Mutating a minibinder against a TnsA domain protein

The target is a TnsA endonuclease N-terminal domain-containing protein from Methylobacillus.

Target sequence: MQYRDTYDVSLGITITFPPAGQMARQSINRSQLHQRYKGISHKATTLRTVRCESKAEIEFQRMLECMPDVLDYREQPATINFLQNGAQKRHFPDFLVDCGDHYPTFVEVKPHPSKVNQEIIDRTQLLSENLPKLGFRYRLVTMSELPTLVVENCHTLLLYARRPRLKFLTDLPNDGSFNSPSTWGSYLETQIPLAAQLILSGHLHINMNAPLESGSIVSLTPPSEGKLSWKNFI

Starting binder sequence: YEELMQEIREEAGKEFKPSFAFNLGEIALLYGLDDLYDEAVEILPAYQKGETAEKLAQKIYSLIDKLREKIAEQQ

This is the structural model for those sequences.
Amino acid sequence: MQYRDTYDVSLGITITFPPAGQMARQSINRSQLHQRYKGISHKATTLRTVRCESKAEIEFQRMLECMPDVLDYREQPATINFLQNGAQKRHFPDFLVDCGDHYPTFVEVKPHPSKVNQEIIDRTQLLSENLPKLGFRYRLVTMSELPTLVVENCHTLLLYARRPRLKFLTDLPNDGSFNSPSTWGSYLETQIPLAAQLILSGHLHINMNAPLESGSIVSLTPPSEGKLSWKNFI
Amino acid sequence: YEELMQEIREEAGKEFKPSFAFNLGEIALLYGLDDLYDEAVEILPAYQKGETAEKLAQKIYSLIDKLREKIAEQQ
């Protein structure tokens, strides 16, 4: 990601990006983060380790990996300093997500509504209204309000895709193998890694809100429900 | 990793979740243990074909034991 520090005196907002490869917040215990909430990203041009601070954050990382229209993302991407009710505030959003529209989104992730107090609500409103004036979006995500199976289905797809040995495919095979709708079960024995990769690349679709089972329909046509994409998420 | 593996062991005794196999596969991947990564992948077809919770838990326990052993050898 190539972002420059941004400030606006009239808004009282400063966004500061750390040097490449560094996280904006430095308080993370290395042994806990390295061992528990670690993932691998296939979205950057090179594979990289992703280090999160909580279960909710790593679960959201799994969803970002499964959204075909997410081009890149960074954990702990920046420090946002802002004025609210006359007081200087400092915020470290959990992610910055790039979907290729030149309007990247800062994301804050909470496990459920009980972790969203009034200060968080007020901050979300202020940043959501004002960050677009600086070329960014802001979003609060509450993981427990999402479909209950979506994260587990992401785990299933990512494991089957065999990430280190096979890159996500960008093209369908030329032989028409996937042109007609089929079932998930038809791929399990012989083609599941390729089918999973085609789903992760956005060429094939499955309902991510329902159980992934033998009869689940896989098709070039997106389902009416359970399409997992950044556009549907924002 | 040891805390994550122990948590998975305790939860797998109650019910299976795809995240158990995924996270054990991630550990195998990060330590370069390709054969154990393949074992993690094979747990999902068994689950999706209706393998019993007891047999799935035993697969998880076996994979954890192998991971602990191989990681200790690298240290």

Nothing here is measured in a lab: both the structures and the effects of mutations are computed predictions.

1. Once Y1S+F22Q is in place, the binder is predicted to hold the target far more loosely, so we keep the starting design. The binder's Tyr1 only grazes the target, but Phe22, on helix 2, rests against the target's Arg62, His155, Leu158 and Leu159. The variant cannot be placed reliably. Losing that ring is the likelier cause, though the two mutations are not separated.

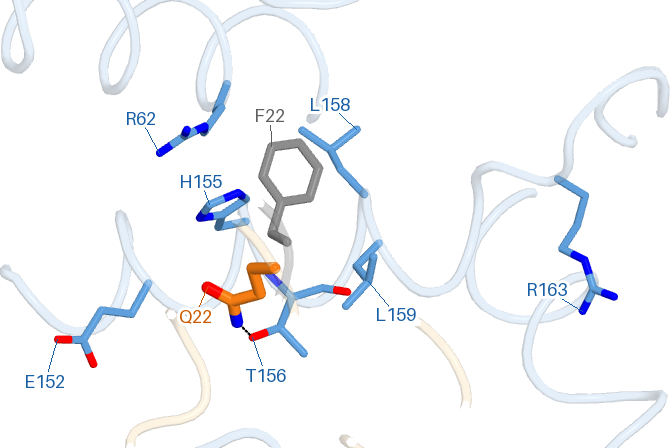
F22Q near the target's Arg62, His155 and Leu159, with the old side chain gray, the new one orange and target residues blue. Throughout, dashed lines are the polar contacts of just the one model drawn; the text follows the consensus of the predictions, so the two can differ.

2. In this binder, A40E+K49H sharply reduces predicted binding and is dropped. On helix 3, Ala40 lightly touches the target's Leu159, and Lys49 forms a salt bridge with the target's Glu189. No convincing complex emerges, perhaps because a charge lands beside leucine, or because mostly neutral histidine cannot replace lysine.

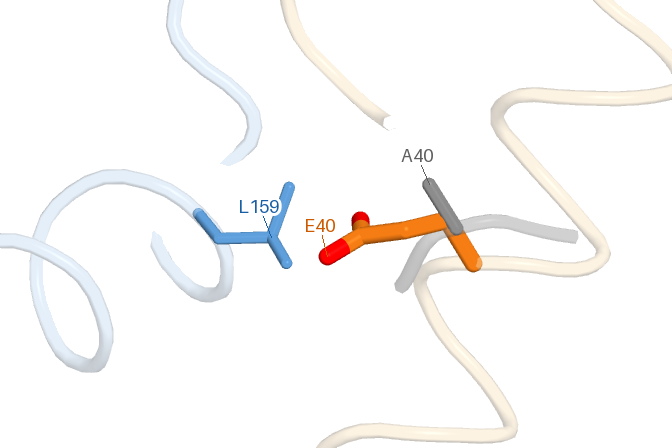
A40E laid onto the earlier design's pose, beside the target's Leu159.

3. Against the target, the E3M+P18R+F22A form is predicted to perform far worse than the best design so far. The binder's Glu3 brushes the target's Arg36, and Pro18 skims the target's Glu152, His155 and Thr156. The variant's placement is uncertain, but alanine would leave the space of the Phe22 ring largely empty.

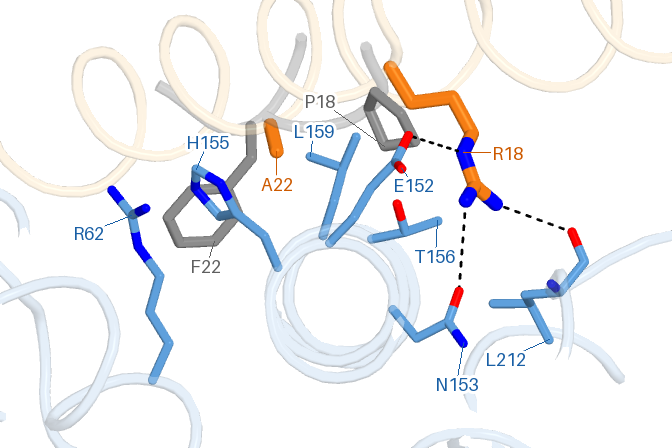
F22A and P18R near the target's Arg62, Glu152, His155 and Leu159.

4. Carrying P18N+F22T, the modelled complex appears far less stable than the best design so far. Again we have no dependable structure. Threonine is a small, polar substitute for the binder's Phe22, and losing the rigid Pro18 may also unsettle the start of helix 2.

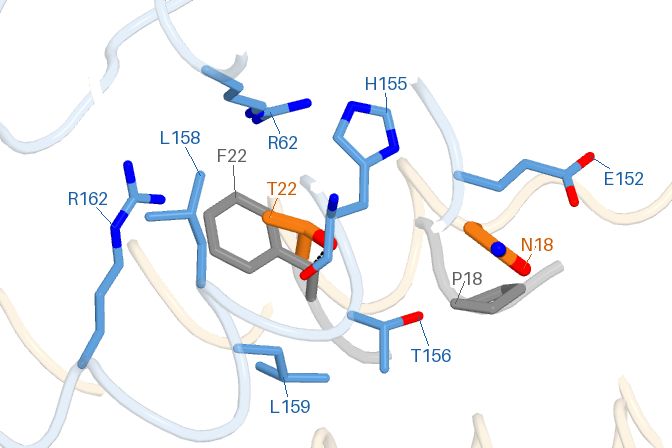
F22T and P18N beside the target's Glu152, His155, Leu158 and Leu159.

5. For P18K+D34W, the predicted binding outlook is strongly negative, and the starting design still stands. The binder's Asp34, on helix 3, has no lasting target contact, and Pro18 has only faint ones. Those contacts do not explain why the variant finds no clear fit.

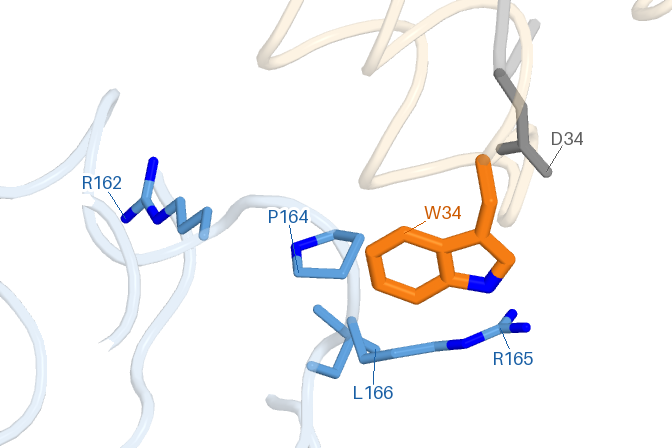
D34W near the target's Arg162, Pro164 and Arg165.

6. The D38S+Q48E variant's predicted affinity rises above that of the best design so far, and we carry both mutations forward. On helix 3, Ser38 hydrogen-bonds to the target's Arg163, where Asp38 had no steady partner. The binder's Gln48 bonded to the target's Tyr160 and Leu212 backbone; Glu48 bonds to Tyr160 and Trp184 and leans on the tyrosine. A carboxylate suits these two hydrogen-bond donors, though either mutation could supply the gain.

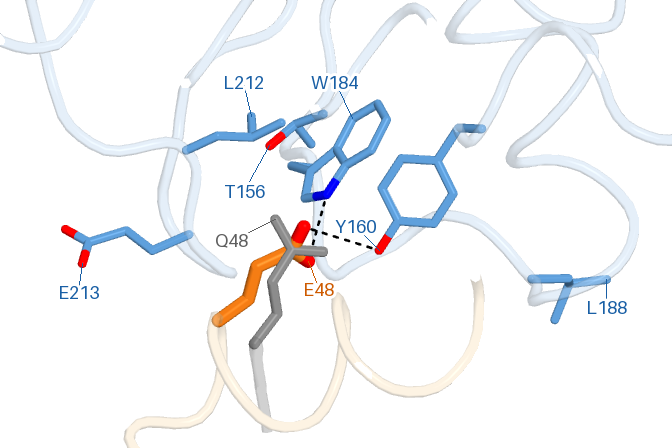
Q48E among the target's Tyr160, Trp184 and Leu212.

7. Once S38D+L44S is introduced, the binder is expected to bind far more loosely, so we keep neither mutation. The pair removes the serine that bonds to the target's Arg163, along with a helix 3 leucine lying against the target's Thr156, Leu159 and Tyr160. No reliable complex results. Since the starting binder tolerates Asp38, suspicion falls mainly on the lost hydrophobic packing.

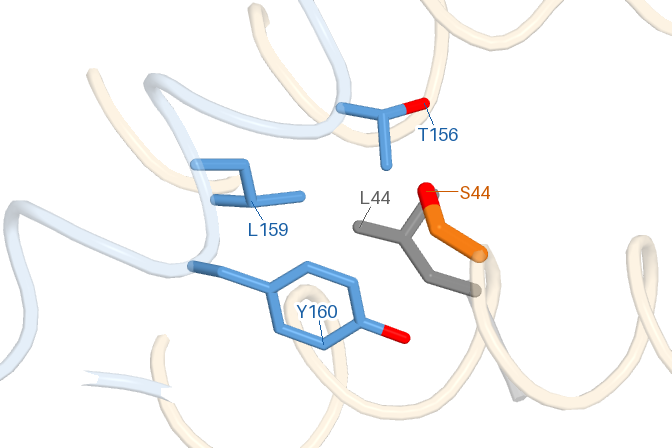
L44S laid onto the earlier design's pose, by the target's Thr156, Leu159 and Tyr160.

8. In this binder, L4I+P45D+E48F boosts predicted binding, and all three mutations stay. The binder's Phe48 trades glutamate's hydrogen bonds for packing against the target's Thr156, Tyr160, Trp184, Leu188, Leu212 and Glu213, plus a backbone hydrogen bond to Ser214. This largely hydrophobic pocket plausibly prefers a ring. Credit may be shared, however: Asp45 hydrogen-bonds to the target's Tyr160 where proline only packed, and Ile4, on helix 1, settles against the target's Arg36, which leucine scarcely reached.

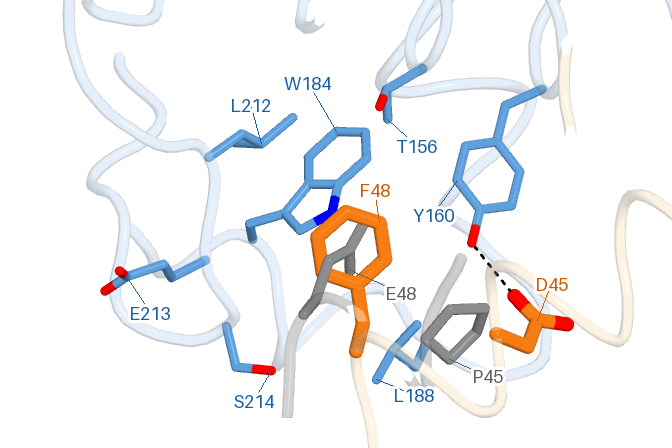
E48F and P45D with the target's Tyr160, Trp184, Leu188 and Leu212.

9. Against the target, the F48Q+K49F form is predicted to perform worse than the best design so far and is set aside. The binder's Gln48 hydrogen-bonds to the target's Tyr160, Trp184 and Leu212 backbone but loses most of the ring's packing. Phe49 gives up lysine's contact with the target's Leu188 and its bridge to Glu189, and merely grazes Ser214. The new bonds apparently cannot repay these losses.

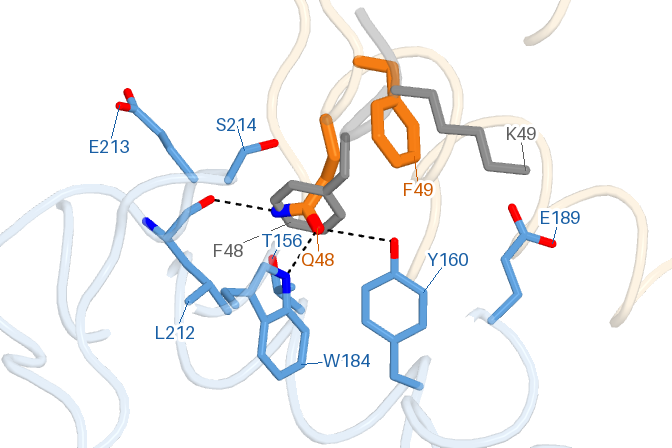
F48Q and K49F near the target's Tyr160, Trp184, Glu189 and Ser214.

10. Carrying Y1F+L29E, the modelled complex appears more stable, and this becomes the best design so far. Binder position 1 remains at the fringe of the target's Gln35 and Lys38. On helix 2, Glu29 keeps leucine's contact with the target's Ile40 and adds a hydrogen bond to His42. The binder's Asp34 also gains a salt bridge to the target's Arg165. Glutamate, with its carbon stem and polar tip, looks the likelier contributor, but is not tested alone.

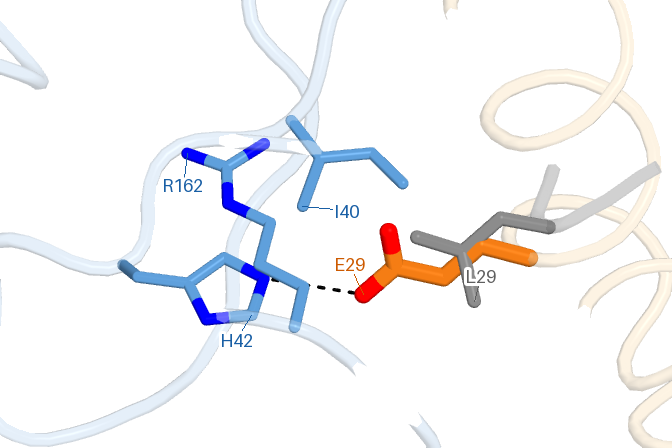
L29E beside the target's Ile40, His42 and Arg162.

11. For F22E+Y47R, the computed binding outlook is strongly negative, and we discard the pair. The binder's Tyr47 has no steady target contact, whereas Glu22 would put a charge where the ring meets the target's Leu158 and Leu159. That seems costly even with the target's Arg62 nearby, though we have no trustworthy structure to check.

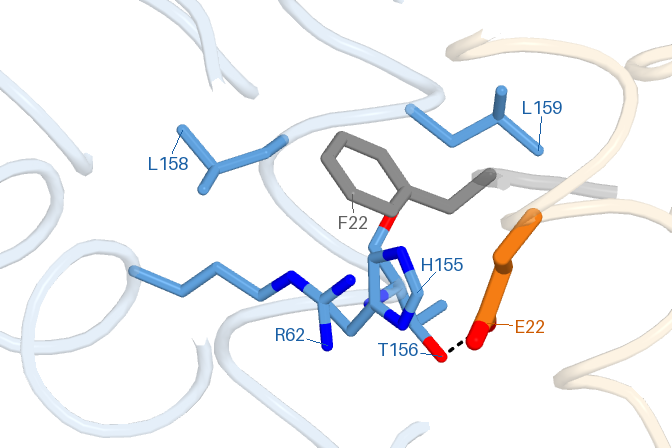
F22E among the target's Arg62, His155, Leu158 and Leu159.

12. The L30H+D45S variant's predicted affinity stays about level with the best design so far, which we retain. The binder's His30 rests on the target's Ile40 as leucine did, and Ser45 preserves aspartate's hydrogen bonding to the target's Tyr160. This suggests that position 45 does not need a charge.

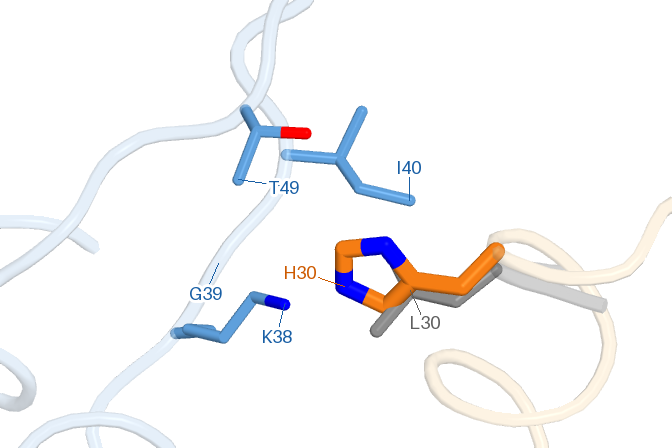
L30H near the target's Lys38, Gly39, Ile40 and Thr49.

13. Once F22W+E29N+L44M is made, the binder is predicted to bind far more loosely, and we leave these mutations behind. Its Trp22 and Met44 touch the same target residues as their predecessors. The shorter Asn29 loses the bond to the target's His42 and hardly reaches Ile40, while the binder's Glu26 loses a salt bridge to the target's Arg62. Those losses may matter, as may a poorer fit of the bulkier ring.

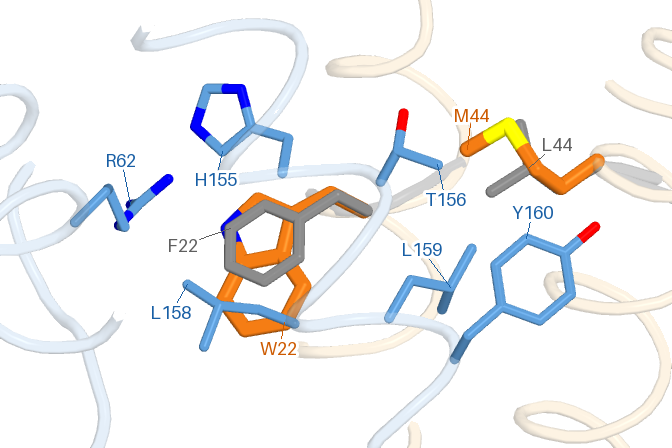
F22W and L44M against the target's Arg62, His155, Leu159 and Tyr160.

14. In this binder, A40V+F48M+K49F greatly reduces predicted binding and is not kept. No credible complex is found. Valine may crowd the target's Leu159, against which Ala40 now sits; methionine lacks the flat ring that meets the target's Tyr160 and Trp184; and phenylalanine cannot bridge to the target's Glu189.

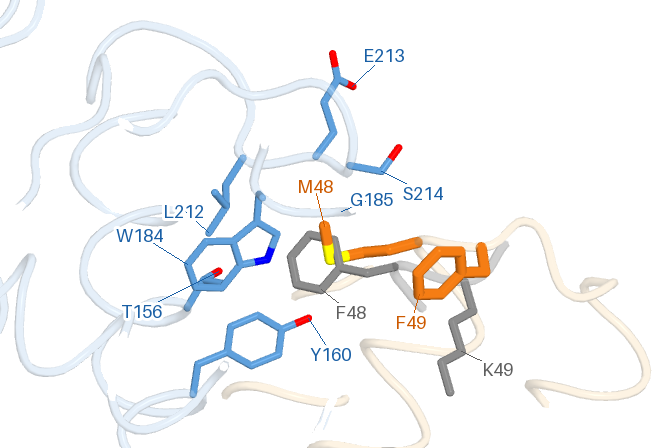
F48M and K49F by the target's Tyr160, Trp184 and Leu212.

15. Against the target, the E7D+A40Y form is expected to perform far worse than the best design so far. On helix 1, Asp7 preserves the salt bridge to the target's Arg36. The binder's Tyr40 still contacts the target's Leu159, but its neighbour Tyr37 loses a hydrogen bond to that leucine's backbone, and Asp34 loses its bridge to the target's Arg165. The large ring may be nudging helix 3 out of position.

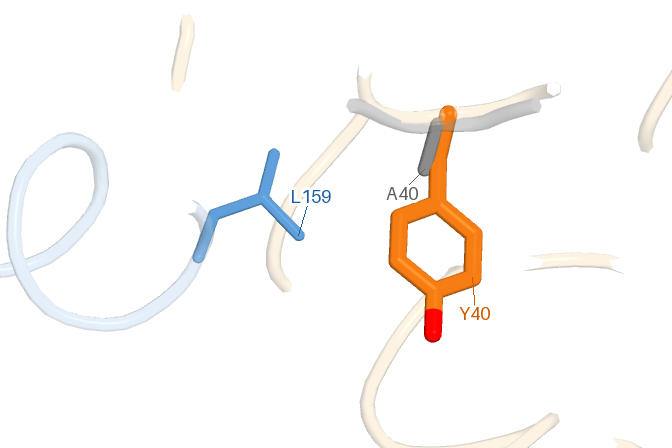
A40Y beside the target's Leu159.

16. Carrying K17H+D45W, the modelled complex appears far less stable than the best design so far. The binder's loop residue Lys17 only brushes the target's Glu152, while Asp45 packs and hydrogen-bonds with the target's Tyr160. The variant has no reliable placement, possibly because tryptophan is too large for a site that accepts proline, aspartate and serine.

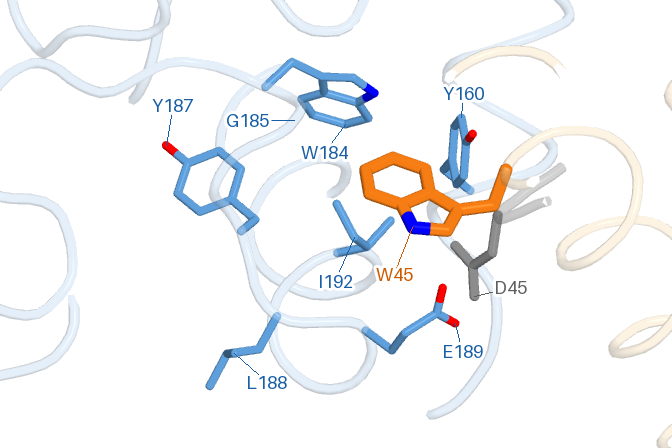
D45W near the target's Tyr160, Trp184, Leu188 and Glu189.

The overall best design comes from step 10. It carries Y1F+L4I+L29E+D38S+P45D+Q48F relative to the start and is predicted to bind far better, with a confidently modelled interface.

Final sequence: FEEIMQEIREEAGKEFKPSFAFNLGEIAELYGLDDLYSEAVEILDAYFKGETAEKLAQKIYSLIDKLREKIAEQQ

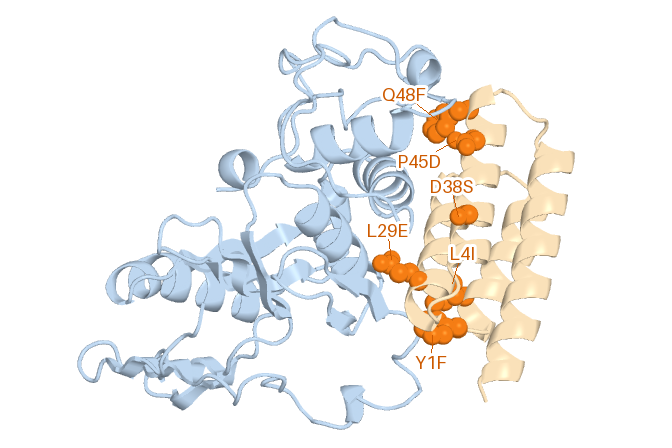
The whole final complex, with the target pale blue, the binder pale orange and side chains that differ from the start as orange spheres.

So what does this target want? Every step combines mutations, so preferences at single positions remain inferences. The predictions favor three hydrophobic anchors on the binder: Phe22 against the target's Arg62, His155, Leu158 and Leu159; Leu44 against its Thr156, Leu159 and Tyr160; and Phe48 in its pocket at Tyr160, Trp184 and Leu212.

Around these, they favor binder Glu29 reaching the target's His42, a small hydrogen-bonding residue at binder position 45 beside the target's Tyr160, and binder Lys49 paired with the target's Glu189. They argue against small or polar replacements for the anchors and against bulk at binder positions 40 and 45. Every variant that replaces the binder's Pro18 or Phe22 fares far worse, even the one with tryptophan at 22, so the predictions favor leaving both alone.